Engineer: The target is an Ig-like SoxY domain-containing protein from Hyphomonadaceae: MPHDDHAPTTYRWTRRAFLASTGIVSIASALSPLASATPEDADQAIHDIFGDRPINKGKVTVTLPPIAENGNSVPVGITVDSPMTDESFVEQIVVLSPRNPIATIARFHLGPHTGRAEISTRVRMAGTQTLRVVAEMNDGTLWSGTGSTYVTLAACIIG

The starting design is a 63-residue minibinder: QIYVDPVDEDEIEVVLNPNKDKDKSTYVTVNGDVVSTKITDPEDGKTYILTIDENGKVTIEEV

Co-folded model of the target and the binder:
């Protein structure tokens, strides 16, 4: 391994974007009042990414614990019904929060060589909410699913 | 080969592909509300965990 942090490999983020070195990612919105996004902010983020394309319900399964006892690290599972072949695959999965300060939490870009249309992630949640997940298929269609969790200890959002 | 690039002031992009061409890569753009995510590199079939700490420091480990 060219850059060592014992095995496994650890990289530090850098603006030069190659191998990790010490860099500063400024998330300046952490100094703002603890404003929450709204469902409308999530709708706007979807429109900014996908335009006016219709979003169908289906194919996307979002798994959240029914109760998240610690909002600082909530496991989120996402599975999209796709064989991930050259003929049929997921191009993008977008995770949106109607309550965190920034609605677009993550965008995953996949291709048929990615293997499985399955995401395992952990996110900070500002409170009880329903996450929205939109998948863009290679045929240009959009599909969506949701998952809800009740959060007993809200995250300290750096967002 | 893993590359981390800031997209703007509140997002980072992480690319998993030794070939460095985004058109042939799996990659993720995340904001600071992502604590961690698992990413599988299609070239080697291995799964990595991307972790972002409270200061925005990114680490990547094979799981």
């Amino acid at each position: 391994m060219p850059h060592d942090d014992h095995a496994p490999t650890t990289y530090r983020w850098t603006r030069r974007a190659f191998l990790a070195s010490t860099g500063i990612v400024s998330i300046a919105s952490a100094l703002s009042p603890l404003a929450s996004a709204t469902p409308e902010d999530a709708d706007q983020a979807i429109h900014d990414i996908f335009g006016d394309r219709p979003i169908n319900k289906g194919k996307v399964t979002v798994t959240l614990p029914p109760i998240a006892e610690n909002g600082n690290s909530v496991p989120v599972g996402i599975t999209v019904d796709s064989p991930m072949t050259d003929e049929s695959f997921v191009e993008q999965i977008v995770v949106l929060s109607p309550r965190n300060p920034i609605a677009t939490i993550a965008r995953f870009h996949l291709g048929p060589h990615t293997g499985r249309a399955e995401i395992s992630t952990r996110v900070r949640m500002a409170g009880t909410q329903t996450l929205r997940v939109v998948a863009e298929m290679n045929d240009g269609t959009l599909w969506s699913g949701t998952g809800s969790t009740y959060v007993t200890l809200a995250a300290c959002i750096i967002g | 080969q893993i590359y981390v690039d800031p997209v703007d002031e509140d997002e980072i992009e992480v690319v998993l592909n030794p070939n460095k061409d985004k058109d042939k890569s799996t990659y993720v753009t995340v904001n600071g509300d992502v604590v961690s995510t698992k990413i599988t590199d299609p070239e080697d079939g291995k799964t990595y965990i991307l972790t972002i700490d409270e200061n925005g420091k990114v680490t990547i480990e094979e799981v």

How does it sit?

Analyst: Every structure and binding outcome here is a computer prediction, not a measurement. The binder's second strand pairs backbone to backbone with target Arg107 and His109, and its third with target Ser120 and Arg122. The loop between them meets target Asn100, Ile105 and Arg124, while binder Val28 and Thr37 rest against target Phe108.

Engineer: The first trial takes that loop's aspartate 33 to methionine and valine 34 to tyrosine. Asp33 hydrogen-bonds to target Asn100 and Arg124, and Val34 touches target Ile105. Does this make a weaker binder?

Analyst: Yes, far weaker by prediction, with no reliable placement on the target. Losing the Asn100 bond or crowding Ile105 could be responsible.

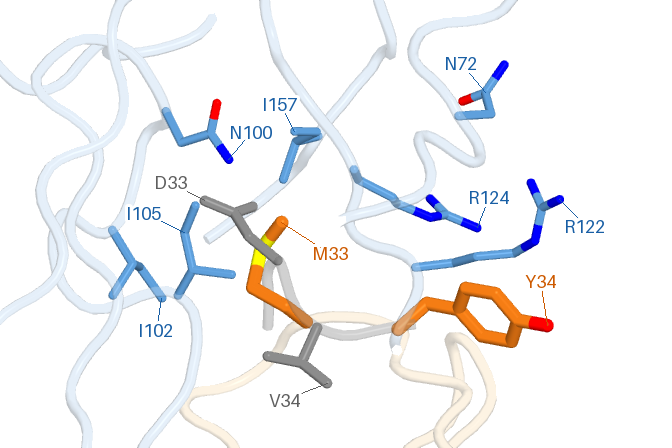
Aspartate 33 to methionine and valine 34 to tyrosine near target Asn100, Ile105 and Arg124, with old side chains gray, new ones orange and target residues blue. Here and below, any dashes link polar atoms that lie close in one sampled model; the text counts only contacts that most of the models share.

Engineer: Which way does affinity move with threonine 29 to isoleucine and valine 34 to methionine? Thr29 pairs with target Arg107, and Val34 meets target Ile105.

Analyst: Predicted affinity stays put. Ile29 keeps the backbone pairing, and in a shifted pose Met34 reaches target Phe108, Thr121 and Val123, perhaps swapping one hydrophobic contact for a comparable one.

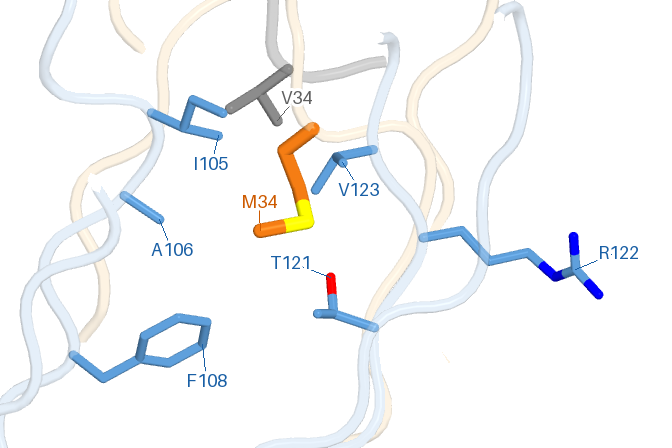
Valine 34 to methionine, with target Ile105, Phe108, Thr121 and Val123.

Engineer: Is tyrosine 3 to phenylalanine, in a loop with no lasting target contact, expected to increase affinity?

Analyst: No change is expected. Phe3 also stays clear, so the hydroxyl seems dispensable.

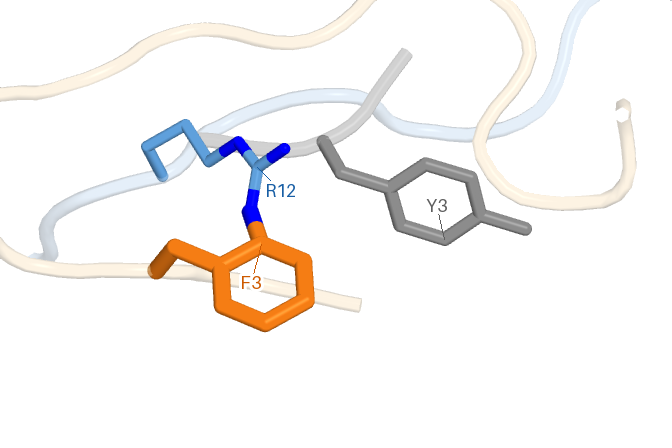
Tyrosine 3 to phenylalanine, with target Arg12 and the old binder overlaid on the new pose.

Engineer: Valine 58, on the fifth strand, has no regular partner on the target. Does mutating it to histidine weaken binding?

Analyst: No, predicted binding is about the same. His58 finds no partner either.

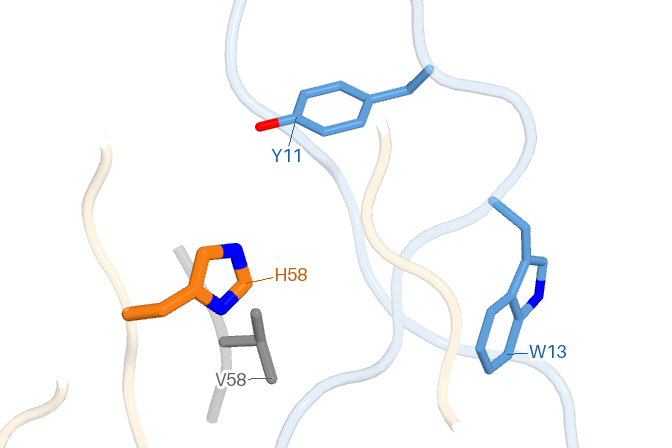
Valine 58 to histidine, with target Tyr11 and Trp13.

Engineer: Where does affinity go with aspartate 10 to tyrosine and valine 28 to glutamate? They touch target Ile102 and Phe108, respectively.

Analyst: Sharply downward in the prediction, and no convincing complex forms. Burying a charge against Phe108 is a plausible cost, but Tyr10 may contribute too.

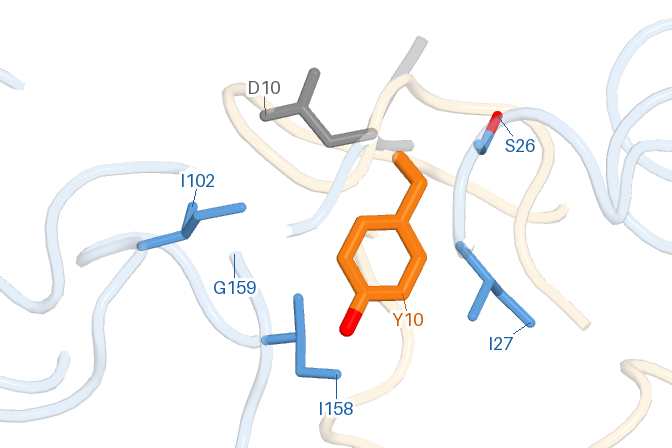
Aspartate 10 to tyrosine, with target Ile27, Ile102 and Ile158.

Engineer: Should threonine 59 to serine and glutamate 62 to alanine increase affinity? Neither fifth-strand residue holds on to the target.

Analyst: No change is expected. Their replacements also lack stable contacts, which probably explains it.

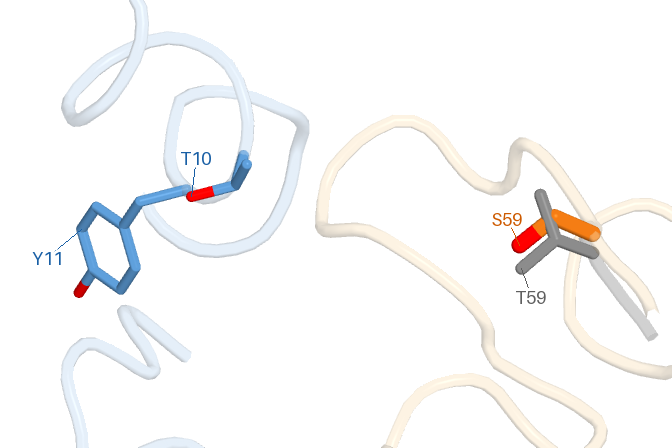
Threonine 59 to serine, with target Thr10 and Tyr11.

Engineer: Loop residue Thr26 hydrogen-bonds to target Thr114. Does threonine 26 to isoleucine weaken binding?

Analyst: No, modelled binding holds level. Ile26 leans against Thr114 instead. Binder Asp23 gains contacts with target Pro112 and His113 but approaches the like-charged target Asp86, so gains and losses may cancel.

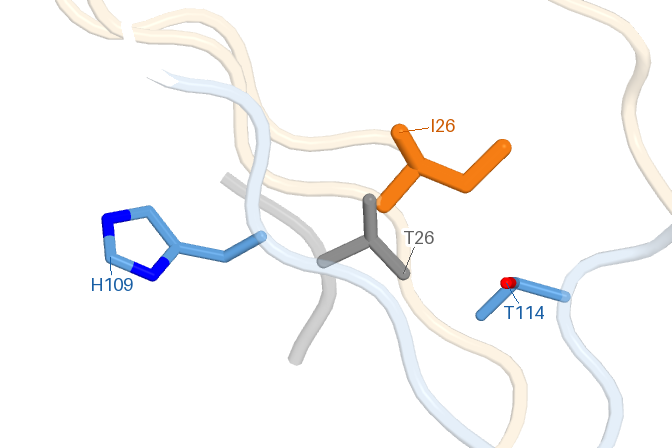
Threonine 26 to isoleucine, with target His109 and Thr114.

Engineer: Which way does affinity move with proline 6 to tyrosine and glutamate 9 to asparagine? Neither has a consistent target contact.

Analyst: Nowhere much, by prediction. Tyr6 stays free, Asn9 only grazes target Thr14, and binder Thr37 slips off target Phe108 without evident cost.

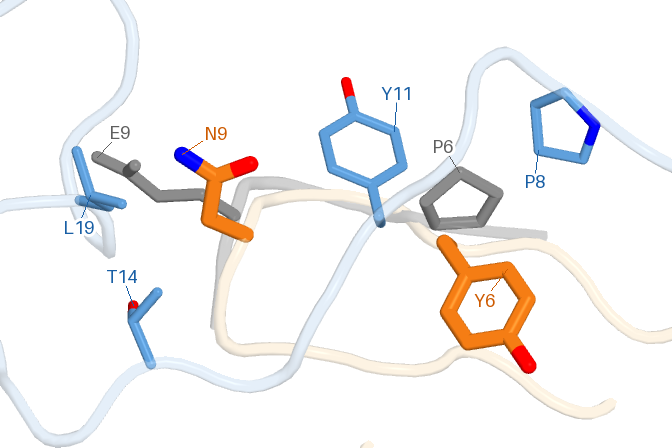
Proline 6 to tyrosine and glutamate 9 to asparagine, with target Tyr11 and Thr14 and the old binder overlaid on the new pose.

Engineer: Back at the unengaged Val58, is valine 58 to alanine expected to increase affinity?

Analyst: No change is expected. Ala58 just brushes target Tyr11. With histidine also tolerated, this position seems undemanding in this design.

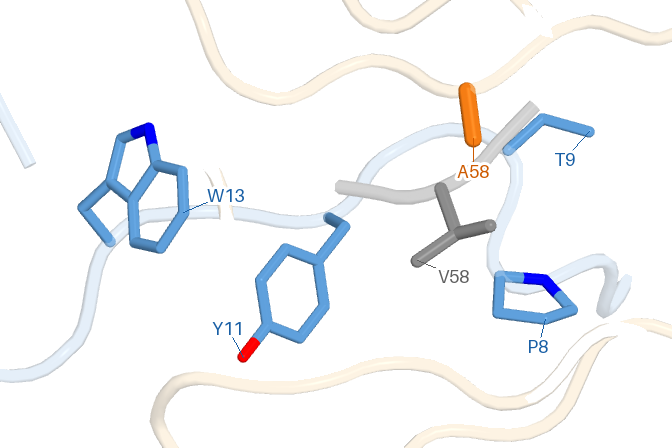
Valine 58 to alanine, with target Tyr11 and Trp13.

Engineer: Tyr27 pairs with and lies against target His109, while Glu62 has no settled contact. Do tyrosine 27 to phenylalanine and glutamate 62 to arginine weaken binding?

Analyst: No, predicted binding is essentially unchanged. Phe27 keeps both interactions, suggesting the ring and backbone suffice. Arg62 hydrogen-bonds to target His6, to no apparent benefit.

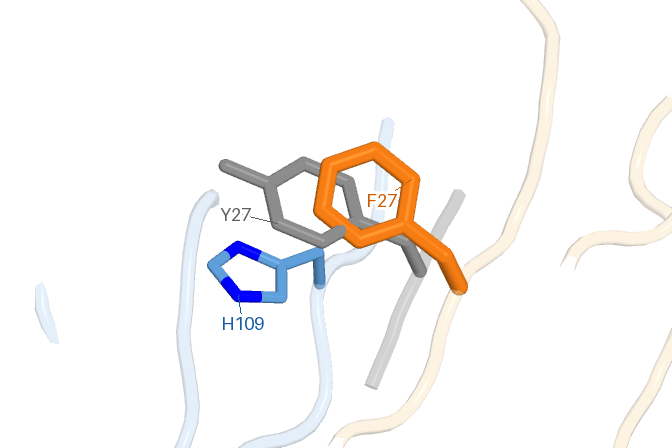
Tyrosine 27 to phenylalanine, with target His109.

Engineer: Loop residue Pro42 rests on target His113 and Thr114. Which way does affinity move with proline 42 to serine?

Analyst: Upward, by prediction, and this becomes the incumbent. The pose shifts and Ser42 sits against target Gly111. A more flexible residue may let the two loops settle together.

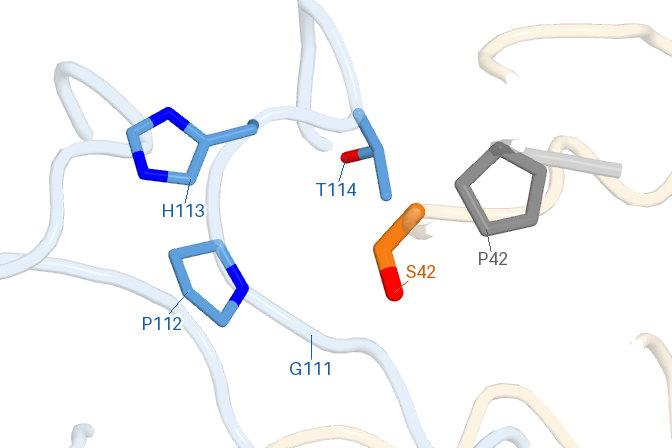
Proline 42 to serine, with target Gly111, Pro112, His113 and Thr114.

Engineer: On that incumbent, are valine 34 to tryptophan and threonine 37 to histidine expected to increase affinity? Val34 touches target Ile105, and Thr37 meets target Phe108, Thr121 and the Ser120 backbone.

Analyst: No, a large decrease is expected, with no dependable pose. The rings may overcrowd this patch. That would fit the Tyr34 result and the tolerance of flexible methionine, though neither aromatic at 34 appears alone.

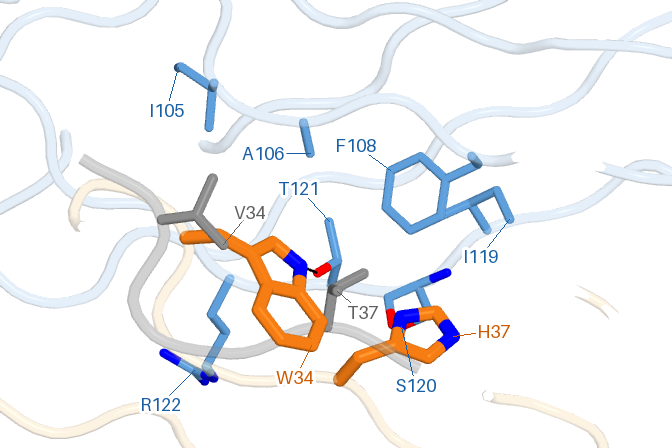
Valine 34 to tryptophan and threonine 37 to histidine, with target Ile105, Phe108, Ser120 and Thr121.

Engineer: First-strand Glu9 now skims target Arg15. Does glutamate 9 to arginine weaken binding?

Analyst: No, predicted binding stays about level. Arg9 meets target Ile102 and hydrogen-bonds to the backbone of target Ile158, but these apparently add little.

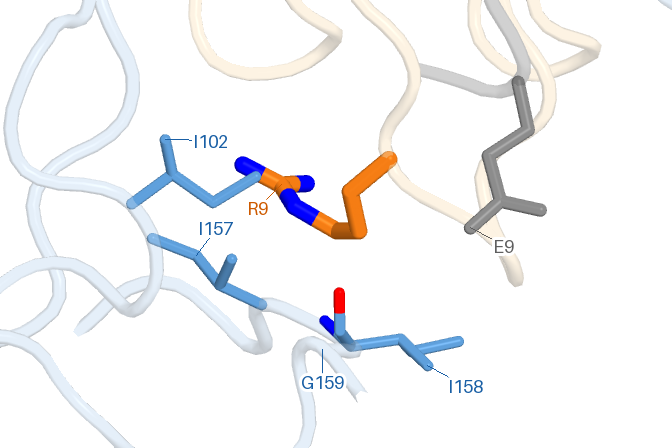
Glutamate 9 to arginine, with target Ile102 and Ile158 and the old binder overlaid on the new pose.

Engineer: Where does affinity go with glutamate 9 to phenylalanine and glycine 32 to proline? Glu9 has that faint contact, and Gly32's backbone hydrogen-bonds to target Arg124.

Analyst: Upward in the model, so both join Ser42 in the incumbent. Phe9 has no firm contact, Pro32 only brushes Arg124, and binder Val35 leaves target Val123. The contacts don't explain the gain. Proline might stiffen the loop, but neither mutation can be credited separately.

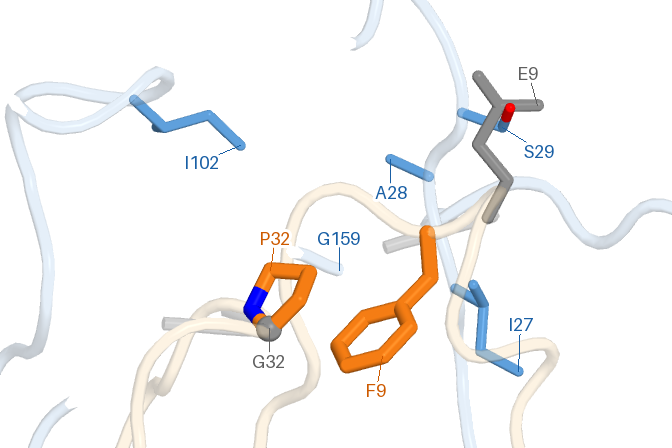
Glutamate 9 to phenylalanine and glycine 32 to proline, with target Ile27 and Ile102 and the old binder overlaid on the new pose.

Engineer: Are asparagine 19 to aspartate and threonine 29 to isoleucine expected to increase affinity? Asn19 is an unengaged loop residue, and Thr29 pairs with target Arg107.

Analyst: Yes, an increase is expected, and both carry forward. Asp19 stays unengaged and Ile29 keeps its pairing. Elsewhere, binder Ile39 leaves target Ile119, but binder Glu11 and Glu13 form backbone bonds with target Arg16 and Thr14, and binder Val14 meets target Trp13. That new strand pairing may explain the gain. Which mutation encourages it is unclear, since Ile29 brings no gain alongside Met34.

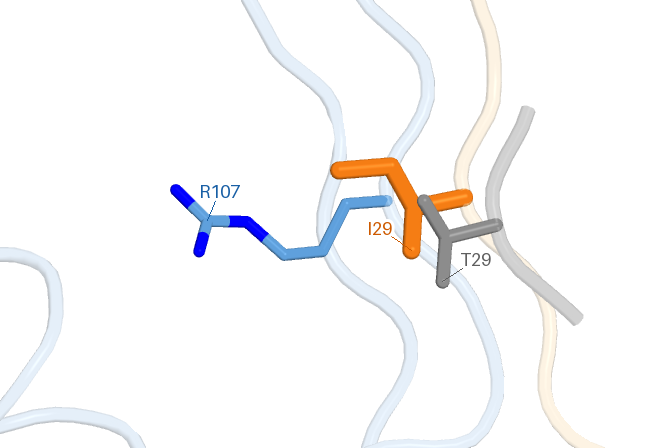
Threonine 29 to isoleucine, with target Arg107.

Engineer: Loop residue Glu43 has no persistent target contact. Does glutamate 43 to lysine weaken binding?

Analyst: No, predicted binding is stronger, making this the incumbent. Lys43 makes no steady contact either, but the first strand changes register. The previous trial's new contacts give way to binder Asp10 and Glu11 pairing with target Thr14, and binder Phe9 lying on target Trp13. The effect seems indirect, and the contacts don't show how the charge reversal causes it.

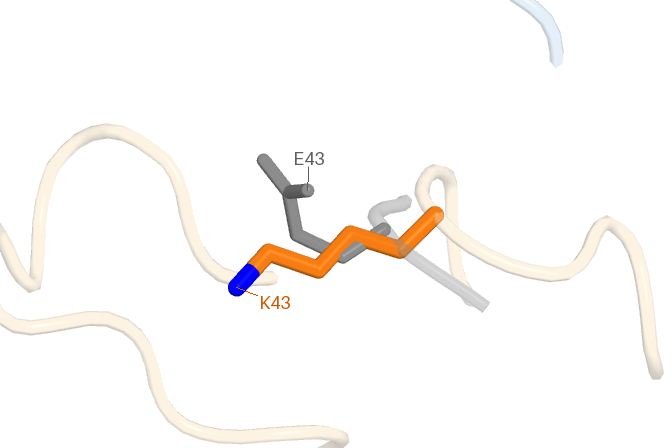
Glutamate 43 to lysine, with no target residue near enough to draw.

Engineer: Which design is best overall?

Analyst: This incumbent, carrying Phe9, Asp19, Ile29, Pro32, Ser42 and Lys43: QIYVDPVDFDEIEVVLNPDKDKDKSTYVIVNPDVVSTKITDSKDGKTYILTIDENGKVTIEEV

It is predicted to bind far better than the start, with a confidently modelled interface.

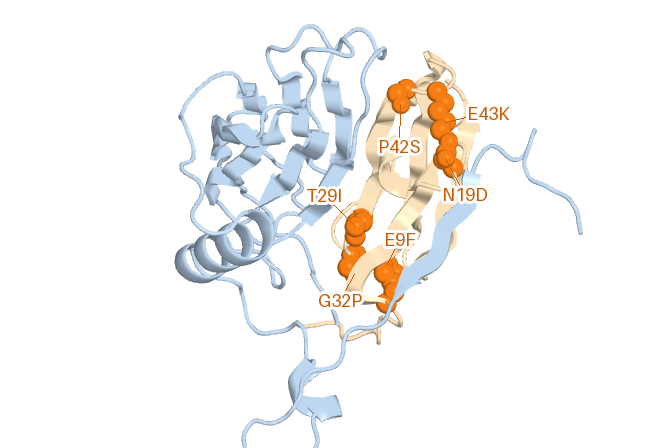
The whole final complex, with the target pale blue, the binder pale orange and side chains that differ from the start as orange spheres.

Engineer: So what does this target want from a binder?

Analyst: The predictions favor backbone pairing along three target strands. Binder positions 27 and 29 pair with target His109 and Arg107, while 35, 36 and 38 pair with target Arg122 and Ser120. Binder residues 10 to 17 follow the target from Thr14 back to Pro8.

Around the first two pairings, they favor an aromatic ring at binder 27 for target His109, compact uncharged side chains at 28 and 37 for target Phe108, and valine or methionine at 34. Binder Asp33 supplies a hydrogen bond to target Asn100, and serine is preferred to proline at 42.

Along the added pairing, the best model places hydrophobic binder Phe9 and Ile12 on target Trp13, and binder Val14 and Val58 on target Tyr11. Acidic binder Asp10 and Glu13 form salt bridges with target Arg16 and Arg12. These roles are read from the structure rather than isolated by mutation.

The predictions argue against bulky rings at binder 34 or 37, charge at 28, and replacing Asp10 or Asp33 with large, less polar residues, though each warning rests on paired mutations. They also caution against judging a mutation by its own contacts, since predicted gains can come with rearrangements elsewhere.